# Designing a minibinder against an FDX-ACB domain-containing protein

The target is an FDX-ACB domain-containing protein from Candidatus Nomurabacteria.

Target sequence: MNSENKKFKMWSLFPFITRDVAVWVPEGVLSSEVLKIIKENAGNLVIRGPELFDEFKKDGQISYAFRLVFQSFERTLTDEEINVIMTKITNKIKDKNGWQVR

Starting minibinder sequence: MVEILKLKKEYSEQYDTNWADAVIRFKGKTFLVLAAYEEDENGKIELQMAYKEVGDSGPWKNADLIETEDIEEVKEKLKERLQ

This is the structural model for those sequences.
């Protein structure tokens, strides 16, 4: 019942930014393995996720797709700074043998 | 005209934020919608939304903050963005 006292906290002043990342992996790779890498590299601006929202198989590979939501409670985030974070994540994914960013 | 195909609500205690994830259909297309929202004691809703068409590899698009007592206004605002 106390959420109303918090409705004017910082979230309504600062837009959130949503980003998706999808990864092709060899069959047998678990989504938790991909999630771990994403989570380890996403930083502290993530307020929700990484969350698996899609999974399908094609041609002996599996596609996992994850969603992240970024927000600061102190300022408006820029697309540029979030793109730097996403590039760090995708670079770490590309380091894995047989994994490919979609 | 907006048809809600799937709706999941979730509260994040860590960040004291309500989330709604939706899959909707509009004009023969399917969209993902993500909302952060709060509801006050009078039933007034404040929310932010992000959306994108299913299969779109581009960035999520944001709608402006909406304050309303009427959920149908949220749908109208979404329709405006999806045009």

All structures and outcomes described here are computed predictions, and none has been tested by experiment.

Round 1. Two substitutions are made in the starting binder, Lys8→Tyr and Tyr15→Leu. Lys8, in the first strand, forms a salt bridge with target Glu51 and lies near the like charge of Arg48. Tyr15, in a loop, rests against target Ile47 and Phe73 and hydrogen-bonds to the backbone of Val46. The predicted effect is negative, and the starting sequence remains the working design. The variant cannot be placed reliably on the target. Losing a charge pair and an aromatic contact together may be responsible, but their shares cannot be separated.

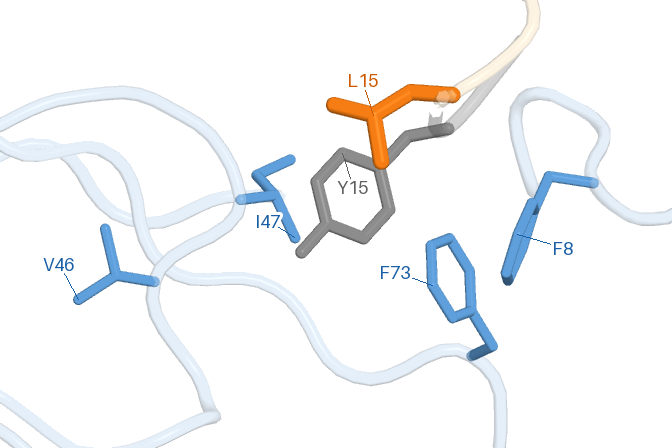
The Tyr15→Leu site near target Val46, Ile47 and Phe73, with the old side chain in gray, the new one in orange and target residues in blue. Throughout, dashed lines are the polar contacts of just the one model drawn; only those that persist from model to model count as bonds in the text.

Round 2. Tyr15→Ile alone replaces the binder ring that contacts target Val46, Ile47 and Phe73. The variant ranks about level with the working design and is set aside. Ile15 keeps only the Ile47 contact, while binder Asp21 gains a salt bridge with target Arg67. A smaller hydrophobic side chain apparently suffices here, although the new charge pair may mask a loss.

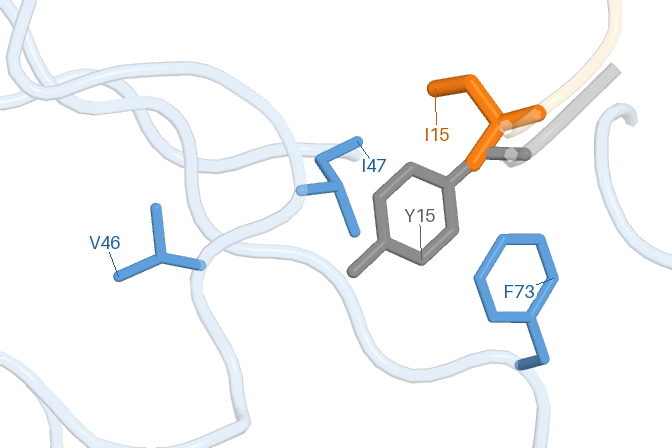
Tyr15→Ile, shown with target Val46, Ile47 and Phe73.

Round 3. Tyr15→Trp enlarges the same ring, and Asp16→Asn neutralizes a second-strand binder residue that only brushes target Lys6. Predicted binding is essentially unchanged, and neither substitution is kept. Trp15 lies against Ile47 and Phe73 without the hydrogen bond to Val46, Asn16 grazes target Met10 and Trp11, and binder Gln48 stops packing against Trp11. The larger ring reaches the same hydrophobic partners as tyrosine, which may be why it adds nothing evident.

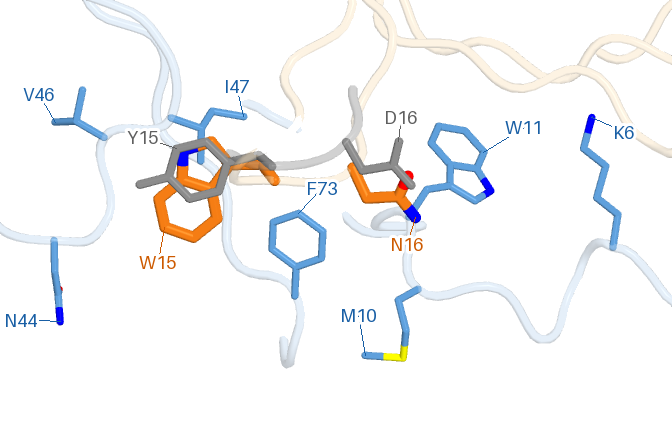
Tyr15→Trp and Asp16→Asn, with target residues including Lys6, Met10, Trp11, Ile47 and Phe73.

Round 4. Trp19→Leu is combined with Glu39→Lys. Binder Trp19, in the second strand, lies against target Phe16, Ile47, Arg48 and Val69, whereas Glu39, in the third, has no lasting contact with the target. The pair is predicted to impair binding severely and is discarded. No dependable bound arrangement emerges. The likelier cause is the loss of the broad indole ring, which can span a hydrophobic patch that leucine would only partly cover, but a contribution from the charge reversal cannot be excluded.

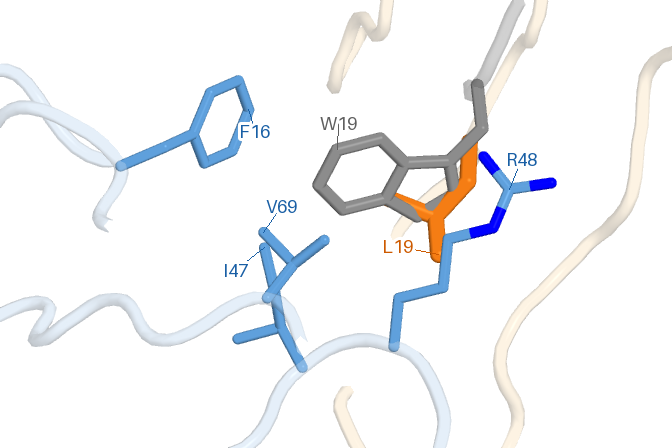
Trp19→Leu, shown with target Phe16, Ile47, Arg48 and Val69.

Round 5. The substitutions are Thr17→Ile and Glu38→Tyr. Binder Thr17, in the second strand, makes no persistent target contact, and Glu38, in the third, sits against target Trp11. Together they are expected to enhance affinity, and both enter the working design. Ile17 lightly touches target Ile47 and Gln71, Tyr38 takes over the Trp11 contact, and binder Tyr15 loses its hydrogen bond to Val46. More nonpolar surface beside hydrophobic target residues is a plausible explanation, though neither substitution can be credited alone.

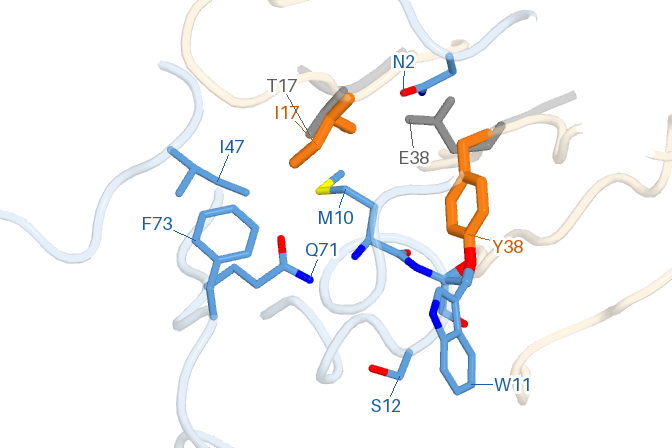
Thr17→Ile and Glu38→Tyr, with target residues including Trp11, Ile47, Gln71 and Phe73.

Round 6. Tyr38→Leu removes the binder ring just placed against target Trp11. The predicted effect is neutral, so tyrosine stays. Leu38 also contacts Trp11, while binder Leu34 reaches target Thr18 and binder Lys52 pairs with target Asp20. Covering the tryptophan does not seem to require an aromatic partner.

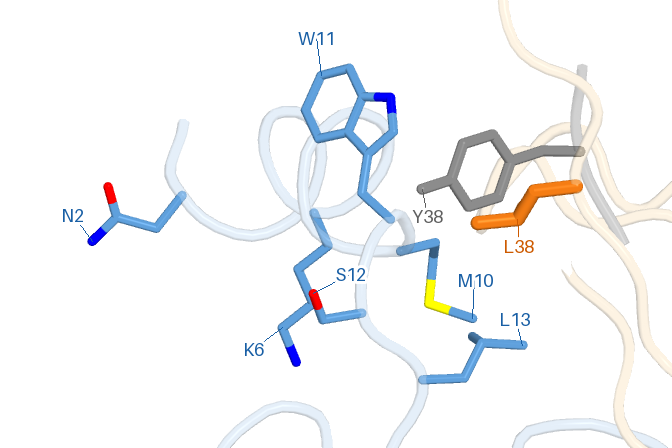
Tyr38→Leu, with target residues including Met10, Trp11 and Ser12.

Round 7. Ala50→Trp puts the largest side chain in the binder's fourth strand, where a methyl group meets target Phe16. The variant ranks far lower and is dropped. The prediction yields no trustworthy complex, so new contacts cannot be read. Alanine already reaches Phe16, which suggests that the surfaces lie too close here to admit an indole ring.

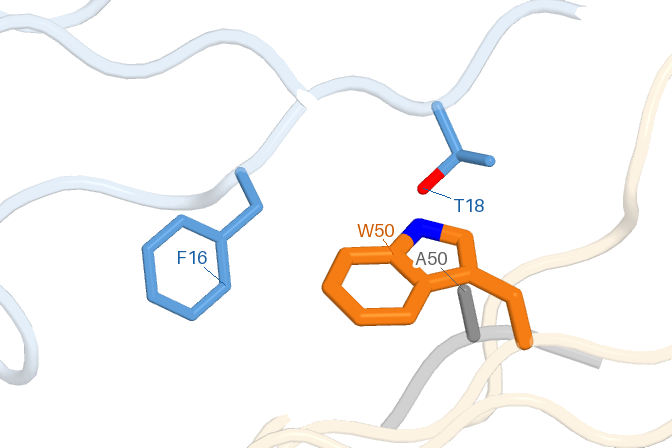
Ala50→Trp, shown with target Phe16 and Thr18.

Round 8. Leu34→Glu and Tyr38→Lys introduce charges into the binder's third strand, at positions touching target Phe16 and Trp11, respectively. Expected affinity stays about the same, and the working design is retained. Glu34 trades the Phe16 contact for a hydrogen bond to target Thr18 and a salt bridge with Arg48, and binder Lys8 is no longer close to that arginine. Lys38 still lies against Trp11, presumably through its methylene chain. The polar gains may offset the lost hydrophobic contact.

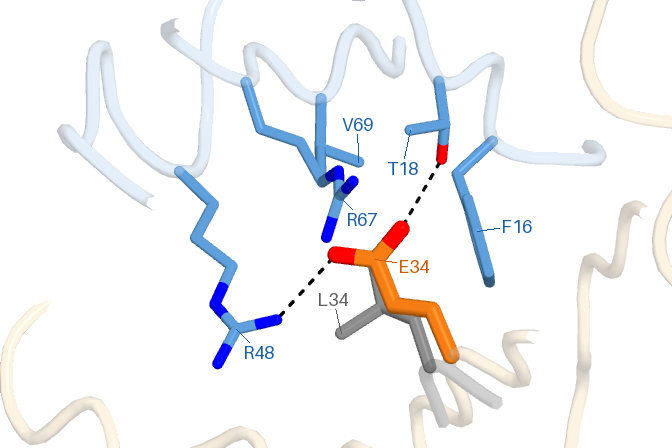
Leu34→Glu, with target residues including Phe16, Thr18 and Arg48.

Round 9. Asp16→Asn is now made alone, at a binder position with no consistent target contact in the working design. The ranking hardly moves, and aspartate is kept. Asn16 merely skims target Phe8, so the charge at this position appears to matter little at this stage.

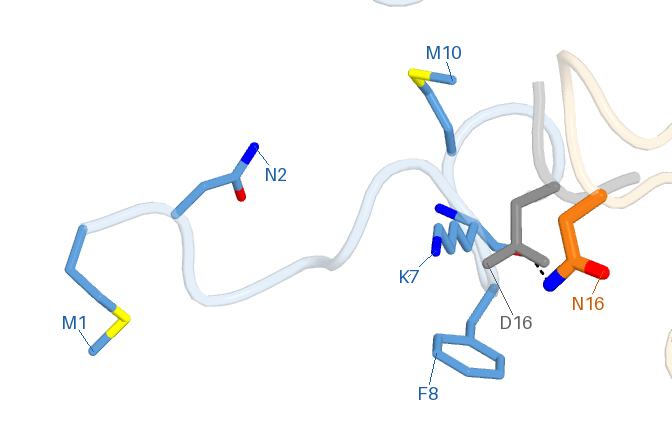
Asp16→Asn, with target residues including Lys7, Phe8 and Met10.

Round 10. Leu34→Asn places a neutral amide where the binder's leucine meets target Phe16. No appreciable change in binding is predicted, and Leu34 remains. Asn34 leaves Phe16 and hydrogen-bonds to target Thr18, while binder Tyr38 gains contact with target Lys9 and binder Trp60 with target Asp20. As in round 8, position 34 seems to border both nonpolar and polar surface and to be able to use either.

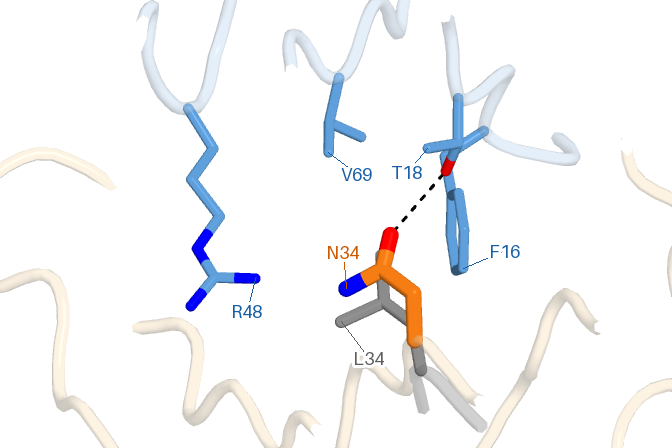
Leu34→Asn, with target residues including Phe16 and Thr18.

Round 11. Glu46→Gln removes the charge from a fourth-strand binder residue that leans against target Trp11. The variant ranks alongside the working design and is not adopted. Gln46 holds no regular contact with the target, suggesting that the glutamate's contact contributes little.

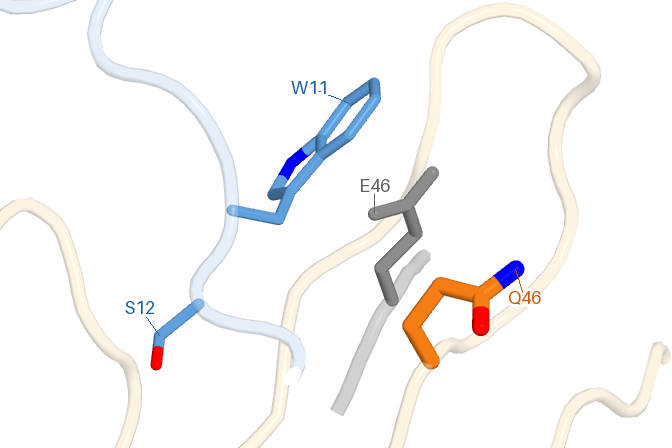
Glu46→Gln, shown with target Trp11 and Ser12.

Round 12. Tyr11→Leu alters a residue in the binder's first strand that does not steadily engage the target. The predicted effect is negligible, and tyrosine is retained. Leu11 is equally uninvolved, as would be expected of a position outside the interface.

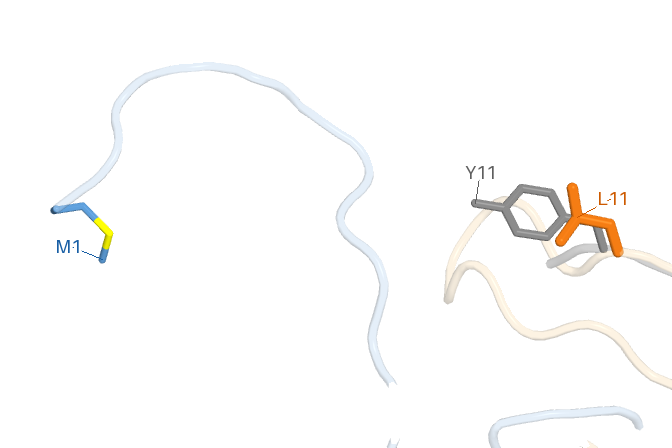
Tyr11→Leu, shown with target Met1.

Round 13. Gln48→Val replaces a fourth-strand binder residue that rests on target Phe16 and hydrogen-bonds to the backbone of Phe14 and Phe16. Predicted affinity is much the same, so glutamine stays. Val48 preserves the nonpolar contact but cannot form the side-chain hydrogen bonds. Binder Lys8 leaves target Arg48 and Glu51, binder Asn62 loses its bond to the Phe16 backbone, and binder Lys52 gains a salt bridge with target Asp20. The contacts do not fully explain why these losses cost so little.

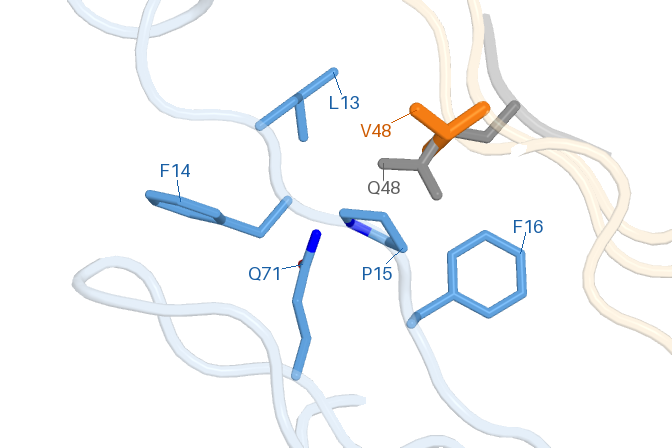
Gln48→Val, with target residues including Phe14, Pro15 and Phe16.

Round 14. Ala50→Ser adds a hydroxyl to the small binder residue facing target Phe16. This is predicted to improve binding, and Ser50 joins the working design. Serine keeps the Phe16 contact. In a nearby binder loop, Ala63 settles against target Pro15 and Phe16, and Asn62 exchanges its hydrogen bond to the Phe16 backbone for one to target Asp79. Unlike tryptophan, serine is probably small enough for the gap, and its hydroxyl may suit the neighboring target Thr18.

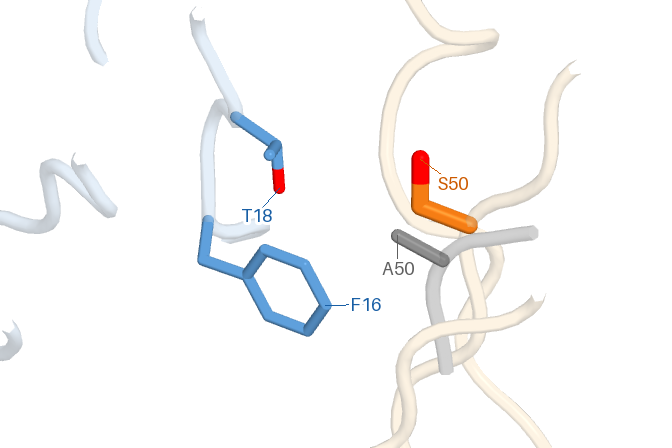
Ala50→Ser, shown with target Phe16 and Thr18.

Round 15. Ile17→Val shortens a binder side chain that now rests against target Trp11. The variant ranks lower, and isoleucine is kept. Val17 has no sustained target contact, and binder Lys8 shifts away from target Arg48. Valine is similar in size to the original threonine, which also made no lasting contact, so isoleucine's extra carbon probably supplies needed reach.

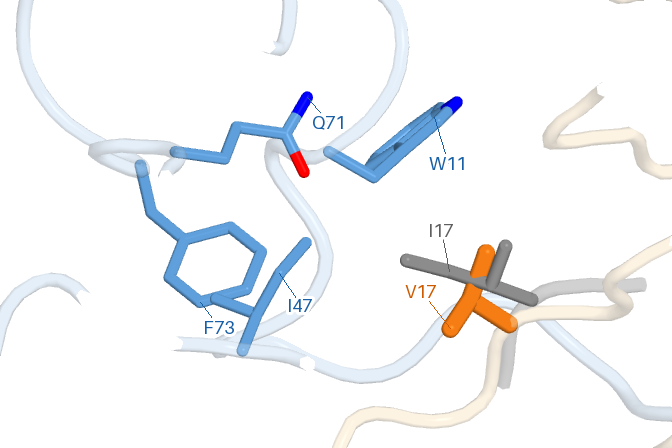
Ile17→Val, shown with target Trp11, Ile47, Gln71 and Phe73.

Round 16. Lys44→Glu reverses the charge of a fourth-strand binder residue that has no stable contact with the target. The predicted effect is positive, and the substitution is carried forward. Glu44 makes no direct contact either, but binder Asp16 now meets target Lys9, Ile17 reaches Phe73, and Tyr38 reaches Lys7. The contacts gained by binder Asn62 and Ala63 in round 14 disappear. A more negative binder may better attract the target's lysine-rich N-terminal segment, although such an indirect effect is only an inference.

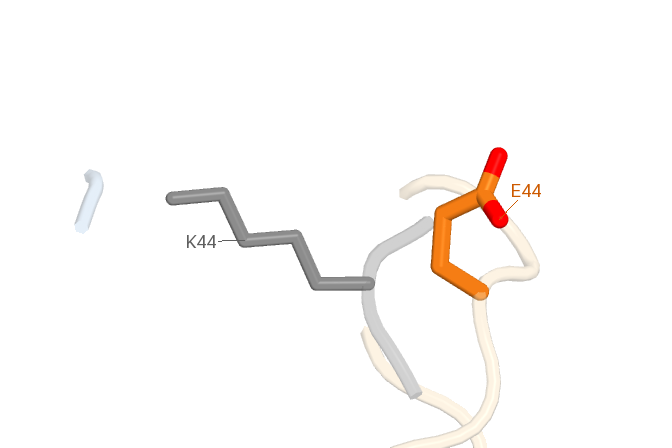
The Lys44→Glu site, with no target residue near enough to be drawn.

Round 17. Glu10→Asp is paired with Tyr15→Arg. Binder Glu10, in the first strand, forms a salt bridge with target Arg48 near the like charge of Glu51, and Tyr15 covers target Ile47 and Phe73. The combination is expected to reduce affinity and is not kept. Asp10 retains the salt bridge, while Arg15 hydrogen-bonds to the Val46 backbone but gives up the hydrophobic contacts. The binder's Lys8 and Asp16 lose their salt bridges, and Ile17 leaves Phe73. New contacts, from binder Gln48 to target Gln71 and from binder Asp64 and Leu65 to target Pro15, evidently do not compensate. Uncovering Ile47 and Phe73 is a plausible cause, but the shorter acid may also contribute.

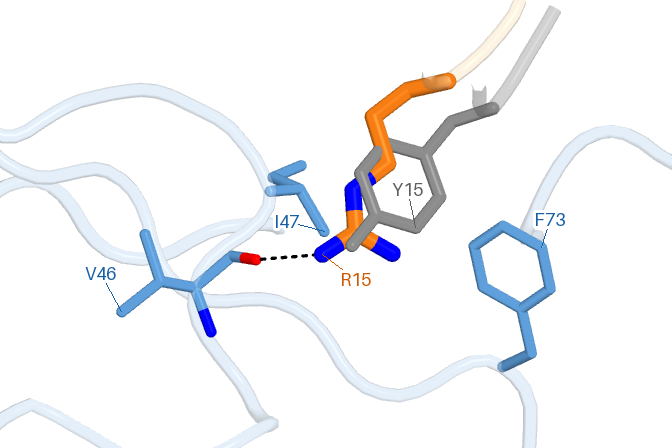
Tyr15→Arg, shown with target Val46, Ile47 and Phe73.

Round 18. Tyr15→Phe and Ile17→Phe change the binder residues that share target Phe73, with Tyr15 also touching Ile47 and Ile17 touching Trp11. The variant ranks lower, leaving the working design as it is. Phe15 keeps its partners and adds packing and a backbone hydrogen bond with target Met10, and binder Gln48 regains contact with Trp11. However, Phe17 touches only Trp11, binder Asp16 loses its bonds to target Lys9 and Trp11, and binder Tyr38 leaves Lys7. A rigid ring at position 17 may displace this target segment, though the two substitutions are not tested separately.

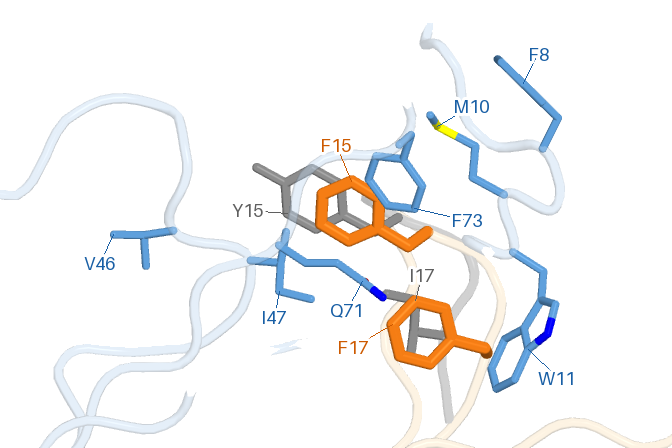
Tyr15→Phe and Ile17→Phe, with target residues including Met10, Trp11, Ile47 and Phe73.

The best design overall is the working design from round 16, which carries Thr17→Ile, Glu38→Tyr, Lys44→Glu and Ala50→Ser. It ranks far higher than the starting design, and its interface is predicted with confidence.

Final sequence: MVEILKLKKEYSEQYDINWADAVIRFKGKTFLVLAAYYEDENGEIELQMSYKEVGDSGPWKNADLIETEDIEEVKEKLKERLQ

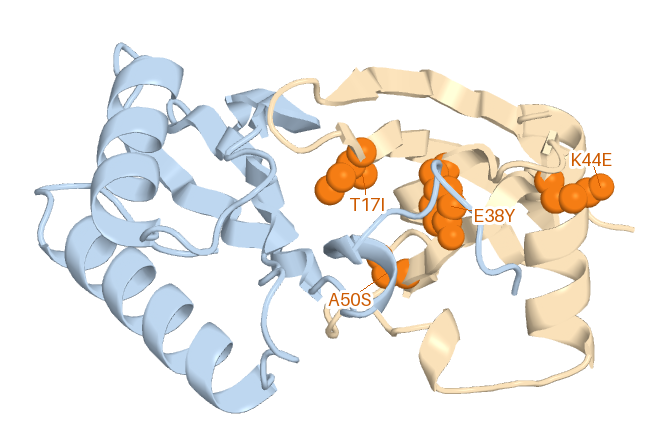
The final complex, with the target in pale blue, the binder in pale orange and side chains that differ from the start as orange spheres.

Against this target, the predictions favor a binder sheet that covers the hydrophobic surface formed by Trp11, Phe16, Ile47, Val69 and Phe73. Binder Trp19 appears central and is best left large and aromatic. Position 17 favors isoleucine, which reaches Trp11 and Phe73, and position 15 accepts tyrosine, tryptophan or isoleucine against Ile47. Position 50 needs a small side chain beside Phe16, preferably serine, which hydrogen-bonds to target Thr18 in the final model. Tyr38 lies along the target segment from Lys7 to Ser12, although leucine also serves, and positions 34 and 48 accept both polar and nonpolar residues.

Around this core, the favored design complements the target's charges. Binder Glu10 and Asp21 pair with Arg48, Asp16 with Lys9, Lys8 with Glu51, and Lys52 with Asp20, which binder Trp60 also hydrogen-bonds. Glutamate is preferred to lysine at position 44 despite making no direct contact. The predictions argue against bulk at position 50 and against shortening Ile17. Less certainly, because each was tried only alongside another substitution, they also discourage shrinking Trp19, placing arginine at position 15 and placing phenylalanine at position 17.